Designing a minibinder against a histidine kinase/HSP90-like ATPase domain

A methionine, flexible and hydrophobic, stands out on one helix of the site considered here, near a β-strand bearing nonpolar side chains. The target is a histidine kinase/HSP90-like ATPase domain-containing protein from Bacteroidota.

Target sequence: MEETIIEIGTNYMDFVSKFHRTIRNQKIMLVYEGEITQTITKAFSSMTEQNFEDSTDSPTTQKRVYHVMVECLQNVAKHADDELTGQPELPGRGIFMISNNENVYTVTTGNIIANEKIEIIKTMIDKFNALNPEEIKEEYKKMIKESRLSEKAGAGLGFIDIVKKTGNKIEYYFDKVNDKTSFFIQKSVINRD

Starting binder: RIIIILVFRGSPETLERRLEAFLRVLREAAEEEDDDERERIRKILNDMAIFFFNDDNDEFFFR

A model of the two together, with the target as the first chain:
Amino acid sequence: MEETIIEIGTNYMDFVSKFHRTIRNQKIMLVYEGEITQTITKAFSSMTEQNFEDSTDSPTTQKRVYHVMVECLQNVAKHADDELTGQPELPGRGIFMISNNENVYTVTTGNIIANEKIEIIKTMIDKFNALNPEEIKEEYKKMIKESRLSEKAGAGLGFIDIVKKTGNKIEYYFDKVNDKTSFFIQKSVINRD
Amino acid sequence: RIIIILVFRGSPETLERRLEAFLRVLREAAEEEDDDERERIRKILNDMAIFFFNDDNDEFFFR
């Protein structure tokens, strides 16, 4: 039996020091790890409505961060899979992070995904990342129409909506966990004023 | 287990207001949802670990 705890064999004070340094160096504002339910999404929405009072960003920029956050959390809630079985997990679990610097906010999520989903996710994100703003609007309209015709055709609406709202590419990474699952990391960037 | 890390600059009142807005939603849901969801919310509230970082002076503390 192998224990996979990066800080368990180390001095607790050393863990605290490294953890603090990581938070600072990555400019992390918020980290959540656990089950992502509709209630949790609503709770973070309520927190975000407090307008980050120490921020100089416009209300429009703050609202964009809010909308991207909601889409990302909903994606984890709907699509996270169980690490051992690769079957859908309800409620979905994952990690959610917001960071910021002087130029951008970054919204990052991570969740387990069944390995057979990797290629379709990759293909969708790469397709949307290659489109210019006019093409994104046209593709979004097409996907909305198709989603009314078939529930299967609605896949990827969250991804394209994020690209549409941010005007930035979605960065992603798949980290293999085992023969059935991988850890899917998604990062979205919102420009500050 | 549920981990929340909040980093704040400036006033502790801002941090408290943001956390209270988050917790209010959970408390309200614990009153309004069915038995299964209520129990899930109680586990979230009981198992939550909250870390605070004051980015302005590099202080770290935990609740």
């Amino acid at each position: 039996m192998e224990e996979t705890i990066i800080e368990i064999g180390t001095n607790y004070m050393d863990f605290v020091s490294k953890f603090h340094r990581t938070i600072r160096n990555q400019k992390i504002m918020l980290v959540y790890e656990g089950e992502i339910t509709q209630t949790i999404t609503k709770a973070f929405s309520s927190m975000t409505e407090q307008n980050f009072e120490d921020s100089t960003d416009s209300p429009t920029t703050q609202k964009r961060v809010y909308h991207v956050m909601v889409e990302c959390l909903q994606n984890v809630a709907k699509h996270a899979d169980d690490e051992l079985t690769g079957q859908p997990e309800l409620p979905g679990r994952g990690i959610f992070m917001i960071s910021n610097n002087e130029n951008v906010y970054t919204v990052t999520t991570g969740n387990i995904i069944a390995n057979e989903k990797i290629e379709i996710i990759k293909t969708m994100i790469d397709k949307f990342n290659a489109l210019n703003p006019e093409e994104i609007k046209e593709e979004y309209k097409k996907m909305i129409k198709e989603s009314r015709l078939s529930e299967k055709a609605g896949a990827g609406l969250g991804f394209i909506d994020i690209v549409k709202k941010t005007g930035n590419k979605i960065e992603y990474y798949f980290d293999k966990v085992n023969d059935k699952t991988s850890f899917f990391i998604q990062k979205s960037v919102i420009n500050r004023d | 287990r549920i981990i929340i890390i909040l980093v704040f600059r400036g006033s502790p009142e801002t941090l408290e207001r943001r956390l209270e807005a988050f917790l209010r939603v959970l408390r309200e849901a614990a009153e309004e949802e069915d038995d299964d969801e209520r129990e899930r919310i109680r586990k979230i509230l009981n198992d939550m670990a909250i870390f605070f970082f004051n980015d302005d002076n590099d202080e770290f503390f935990f609740r």

Every structure and outcome here is a computed prediction, untested by experiment. The 63-residue starting binder has no reliably modelled position on the target. Each trial mutates the incumbent, the best design so far, and is compared with it.

Trial 1. When I5F is applied to the binder's first strand, predicted binding should stay about the same. An aromatic ring replaces a branched side chain, but the binder still finds no definite placement.

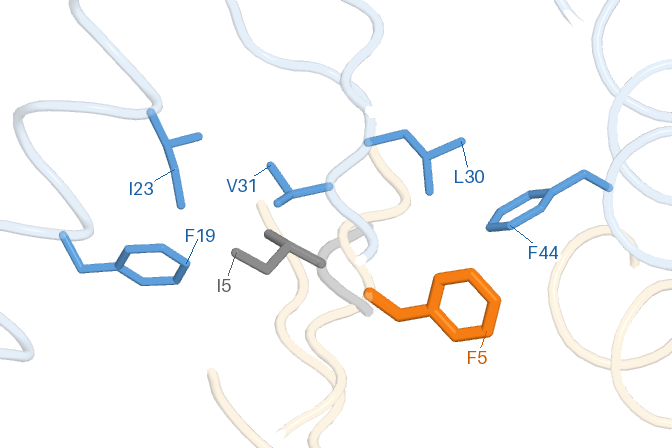
I5F near target Val31 and Phe19, with the old side chain gray, the new one orange and target residues blue. Throughout, dashed lines are the polar contacts of just the one model drawn; some don't hold up in repeat predictions, and the text doesn't count them.

Trial 2. The variant carrying R18L in the first helix and F61Y in the third strand is predicted to roughly match the incumbent. Removing a charge and adding a hydroxyl leave the docking just as uncertain.

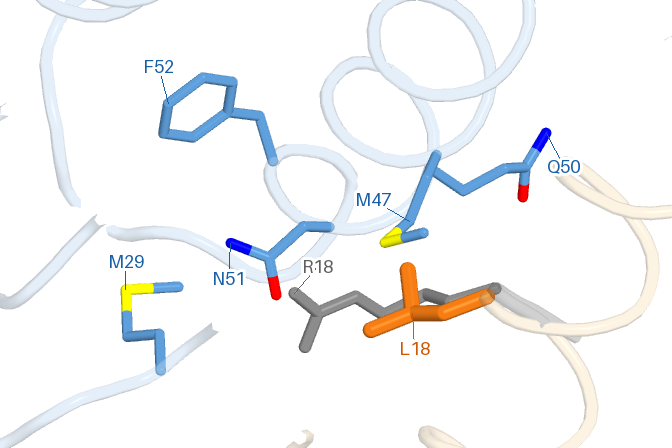
R18L with target Met47, Gln50 and Asn51.

Trial 3. The predicted effect of V7W and I50H is weaker binding. One adds bulk to the first strand and the other polarity to the second, but without a dependable complex neither can be singled out.

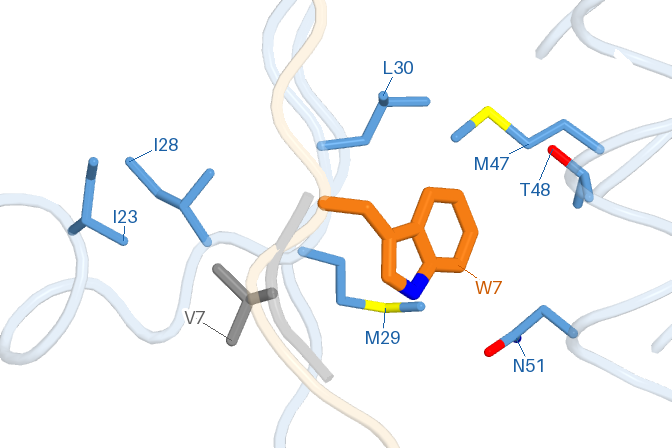
V7W with target Ile23, Met29 and Leu30.

Trial 4. With I3V in the N-terminal loop and F22L in the first helix, the binder is expected to underperform the incumbent. Both trim hydrophobic side chains, though there are no trustworthy contacts to explain the decline.

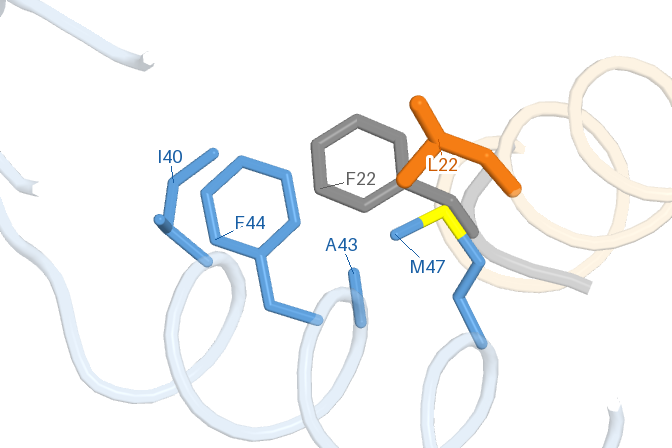
F22L with target Ala43, Phe44 and Met47.

Trial 5. When I4Y and V25Q are applied, predicted binding weakens. They bring polar groups into the first strand and first helix, respectively. The interface remains unresolved, and the starting design is still the incumbent.

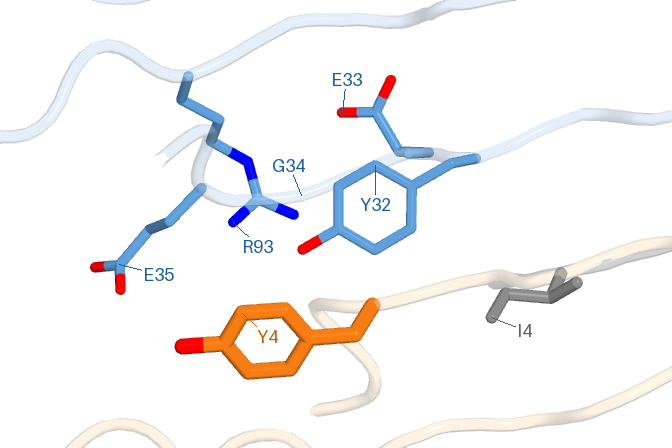
I4Y with target Tyr32 and Gly34, the old binder superposed on the new pose.

Trial 6. The variant carrying I5F and F8L, both in the first strand, is predicted to outperform the incumbent. A defined complex now appears. Binder Phe5 lies against target Val31 and Glu33 and forms a backbone hydrogen bond with Glu33, as in paired β-strands, while binder Leu8 rests on target Met47. Since I5F alone made little difference, the smaller leucine may be what lets the strand settle, but F8L is never tested alone. Both mutations are carried forward.

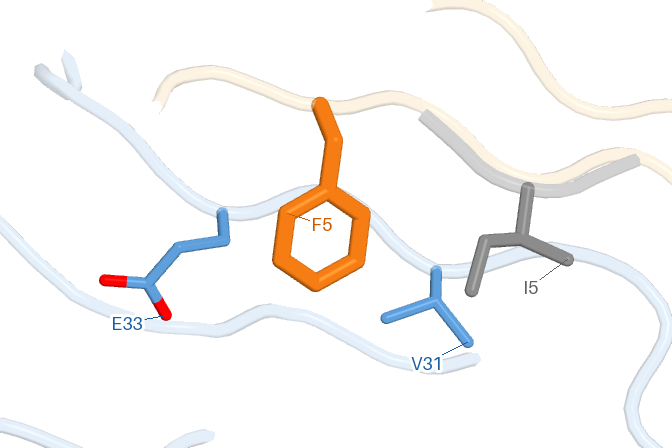
I5F with target Val31 and Glu33, the old binder superposed on the new pose.

Trial 7. The expected effect of I3W and A21Y is weaker binding. In the incumbent, the backbone of binder Ile3 hydrogen-bonds to target Arg93. Helical Ala21 sits against target Ser46 and Gln50, with its backbone bonded to Ser46. With the two large rings, the model can no longer place the binder confidently. Crowding at the close-set alanine is plausible, although the tryptophan could also be responsible.

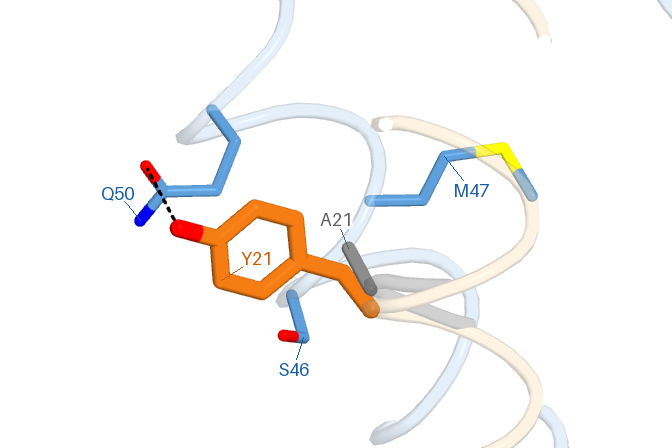
A21Y with target Ser46, Met47 and Gln50.

Trial 8. With I3P in place, the binder is expected to outperform the incumbent. Proline keeps the backbone hydrogen bond to target Arg93, and elsewhere binder Asp58 comes to rest against target Arg24. Proline restricts backbone rotation, so it may hold the loop in a suitable shape as it enters the first strand. This mutation is kept.

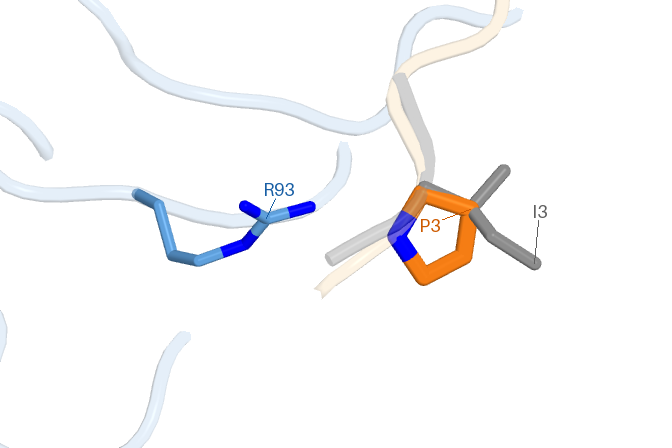
I3P with target Arg93.

Trial 9. When V7W is applied alone, binding is predicted to weaken. Binder Val7 touches target Phe19 and Val31 and pairs with the Val31 backbone. Tryptophan preserves all this and reaches target Ile23 too. However, binder Arg9 loses its hydrogen bond to the target's Lys27 backbone, and binder Phe53 and Asp58 come away from target Ile23 and Arg24. The indole seems to make room for itself at the expense of the surrounding interface.

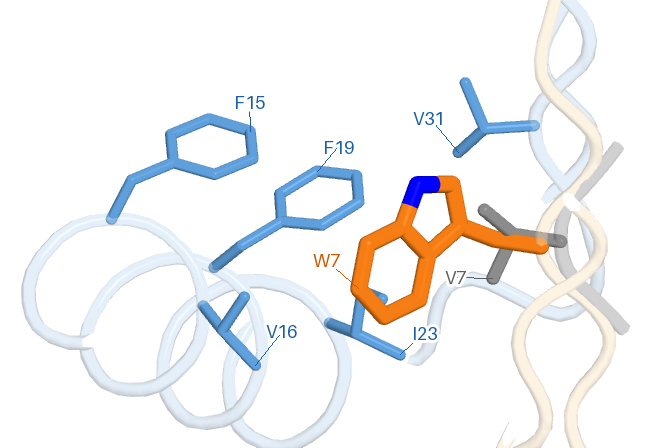
V7W with target Phe19, Ile23 and Val31.

Trial 10. The variant carrying P3K is predicted to underperform the incumbent. The backbone bond to target Arg93 survives, and binder Arg17 even gains a hydrogen bond to target Gln50, so the contacts do not explain the loss. Lysine gives up proline's rigidity and puts positive charge near an arginine, and either could be costly.

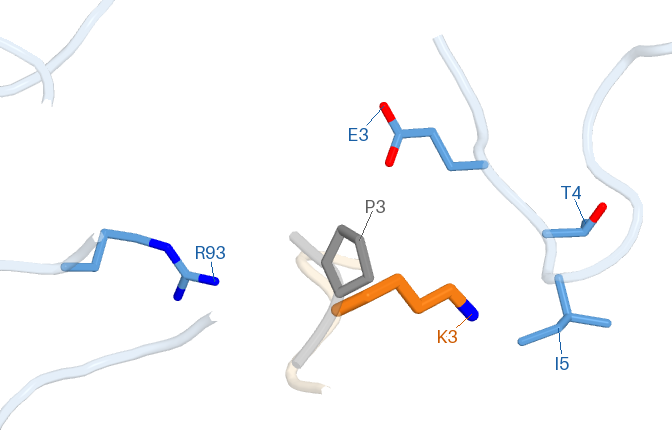
P3K with target Arg93 and nearby Glu3, Thr4 and Ile5.

Trial 11. The computed effect of R18L is binding that is neither stronger nor weaker. Binder Arg18 already leans on target Met47 and Asn51. Leucine keeps both and adds Gln50, while binder Leu26 picks up target Thr39. Arginine's aliphatic stem may already supply much of what leucine offers. The incumbent stays.

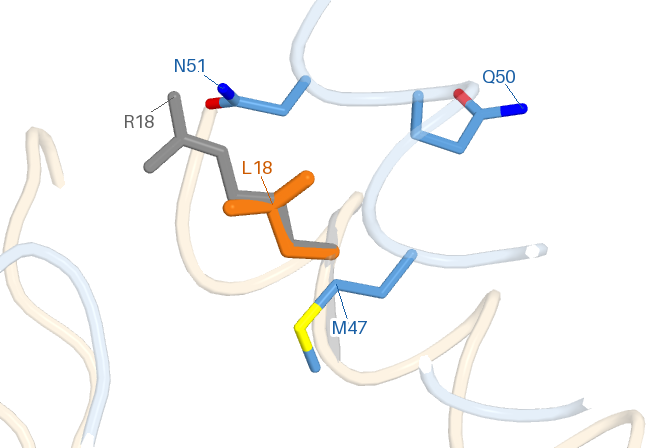
R18L with target Met47, Gln50 and Asn51.

Trial 12. With V7Y and A29E in place, the binder is expected to underperform the incumbent. Binder Tyr7 stays paired with target Val31 but trades Phe19 for Ile23, Met29 and Leu30. In the first helix, Ala29 only grazes target Thr39, whereas glutamate packs against it and forms a salt bridge with target Lys42. Binder Arg17 gains a bond to Gln50, but binder Arg9, Leu26 and Arg40 lose contacts with target Lys27, Ile40 and Pro91, respectively. The ring at position 7 is suspect, given trial 9, but its effect is not isolated.

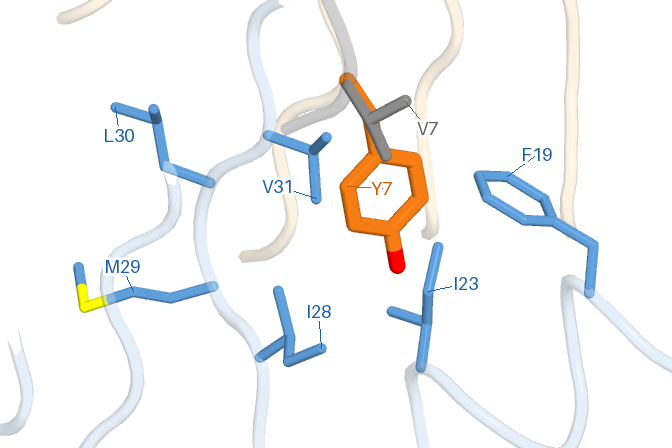
V7Y with target Phe19, Ile23, Met29, Leu30 and Val31.

Trial 13. When I4V, R17L and F22L are applied, modelled binding weakens greatly. In the incumbent, binder Ile4 covers target Tyr32 and Gly34, Arg17 forms a salt bridge with target Asp54, and Phe22 nestles against target Ala43, Phe44 and Met47. The mutant has no reliable docking. Shrinking two hydrophobic contacts while removing a charge pair probably takes away too much, though the share of each is unknown.

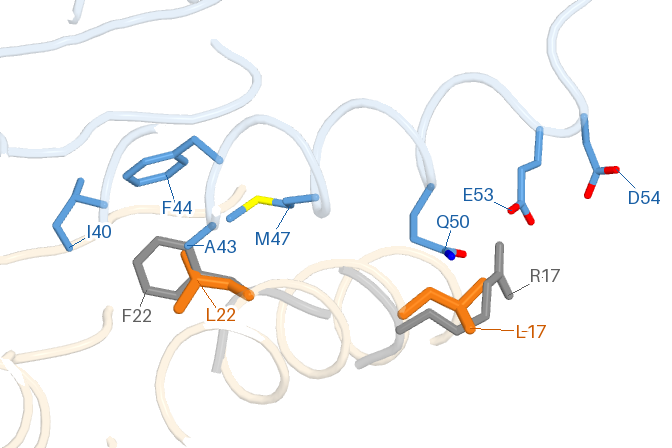
F22L and R17L with target Ala43, Phe44, Met47 and Asp54.

Trial 14. The variant carrying T14K, R18L and F61Y is predicted to outperform the incumbent by a wide margin. Thr14, in the binder's first helix, scarcely reaches target Asp54. The longer lysine forms a salt bridge with it, lies along target Asn51, and hydrogen-bonds to that residue's side chain and backbone. Binder Leu18 meets Met47, Gln50 and Asn51 as in trial 11, and neither residue at position 61 makes steady target contact.

Elsewhere, binder Arg9 exchanges its hydrogen bonds to the target's Lys27 and Ile28 backbones for one to Ile23. Binder Leu26 gains target Thr39, and the Asp58 backbone bonds to target His20. Since R18L alone changed little, lysine is the likeliest contributor, but no variant isolates it. All three mutations are carried forward.

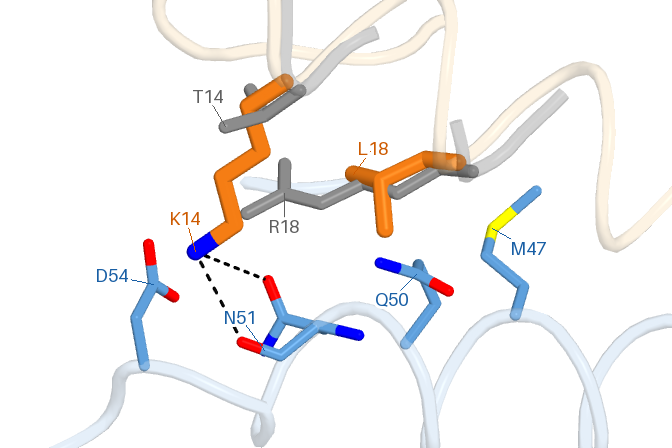
R18L and T14K with target Met47, Gln50, Asn51 and Asp54.

Trial 15. The predicted effect of V7W with A29E is much weaker binding. Binder Trp7 keeps target Val31 but swaps Phe19 for Ile23, and binder Glu29 again bridges to target Lys42. Binder Arg9 shifts its bond from target Ile23 to Ile28, and binder Leu26 loses target Thr39 and Ile40. The added salt bridge apparently cannot offset these rearrangements.

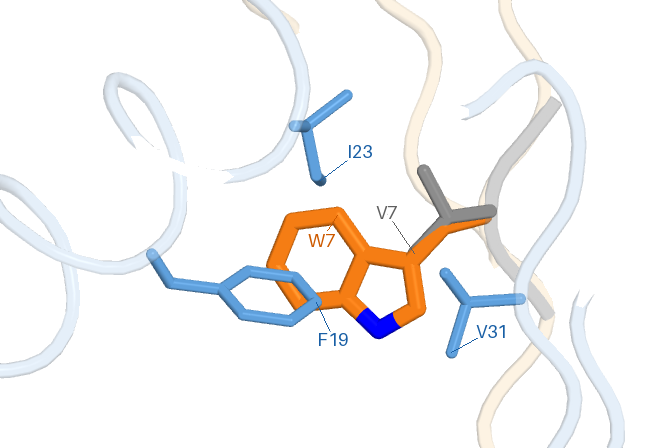
V7W with target Phe19, Ile23 and Val31.

Trial 16. With only V7W in place, the binder is expected to fall far below the incumbent. Tryptophan again exchanges target Phe19 for Ile23. Along the same stretch of binder, Pro3 loses its bond to target Arg93, Ile4 leaves Gly34, and Leu8 leaves Met47. Tryptophan thus suffices for a large predicted loss without A29E, probably by displacing the paired strand.

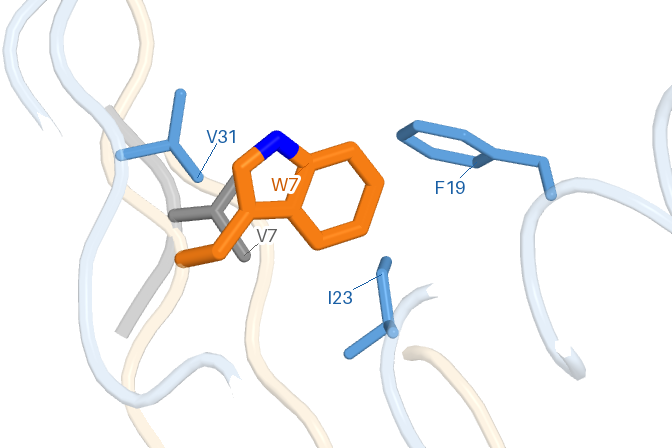
V7W alone with target Phe19, Ile23 and Val31.

The best design is that of trial 14, carrying I3P, I5F, F8L, T14K, R18L and F61Y. Its interface is confidently modelled, and it is predicted to bind far better than the start.

Final binder: RIPIFLVLRGSPEKLERLLEAFLRVLREAAEEEDDDERERIRKILNDMAIFFFNDDNDEFYFR

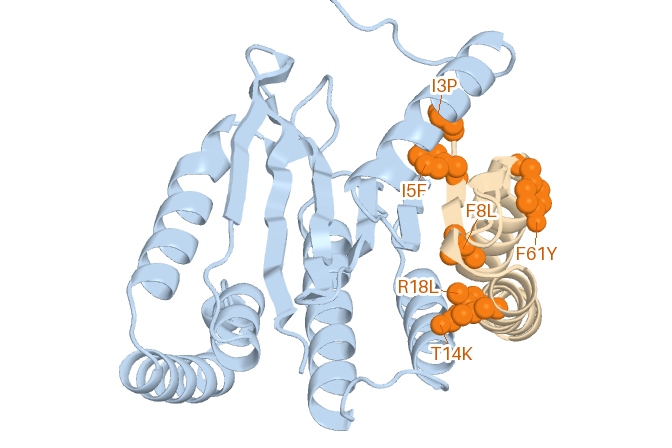
The final complex, with the target pale blue, the binder pale orange and side chains that differ from the start as orange spheres.

For this target, the predictions favor a strand whose Phe5, Val7 and Arg9 pair through the backbone with target Glu33, Val31 and Met29. They favor proline at binder position 3, compact valine at 7 against target Phe19, and leucine at 8 against Met47, in combination with Phe5.

On the binder's first helix, the preferred design keeps Ala21 small and lays hydrophobic Phe22, Val25 and Leu26 around target Ala43. It presents positive Lys14 and Arg17 to target Asp54, while position 18 accepts leucine or arginine. Binder Phe53 and Phe60, never mutated here, cover target His20 and Ile23.

The predictions argue against large aromatics at position 7 and lysine at 3. Less certainly, because the mutations came in combinations, they discourage enlarging Ala21, shrinking Ile4 or Phe22, or removing the charge of Arg17.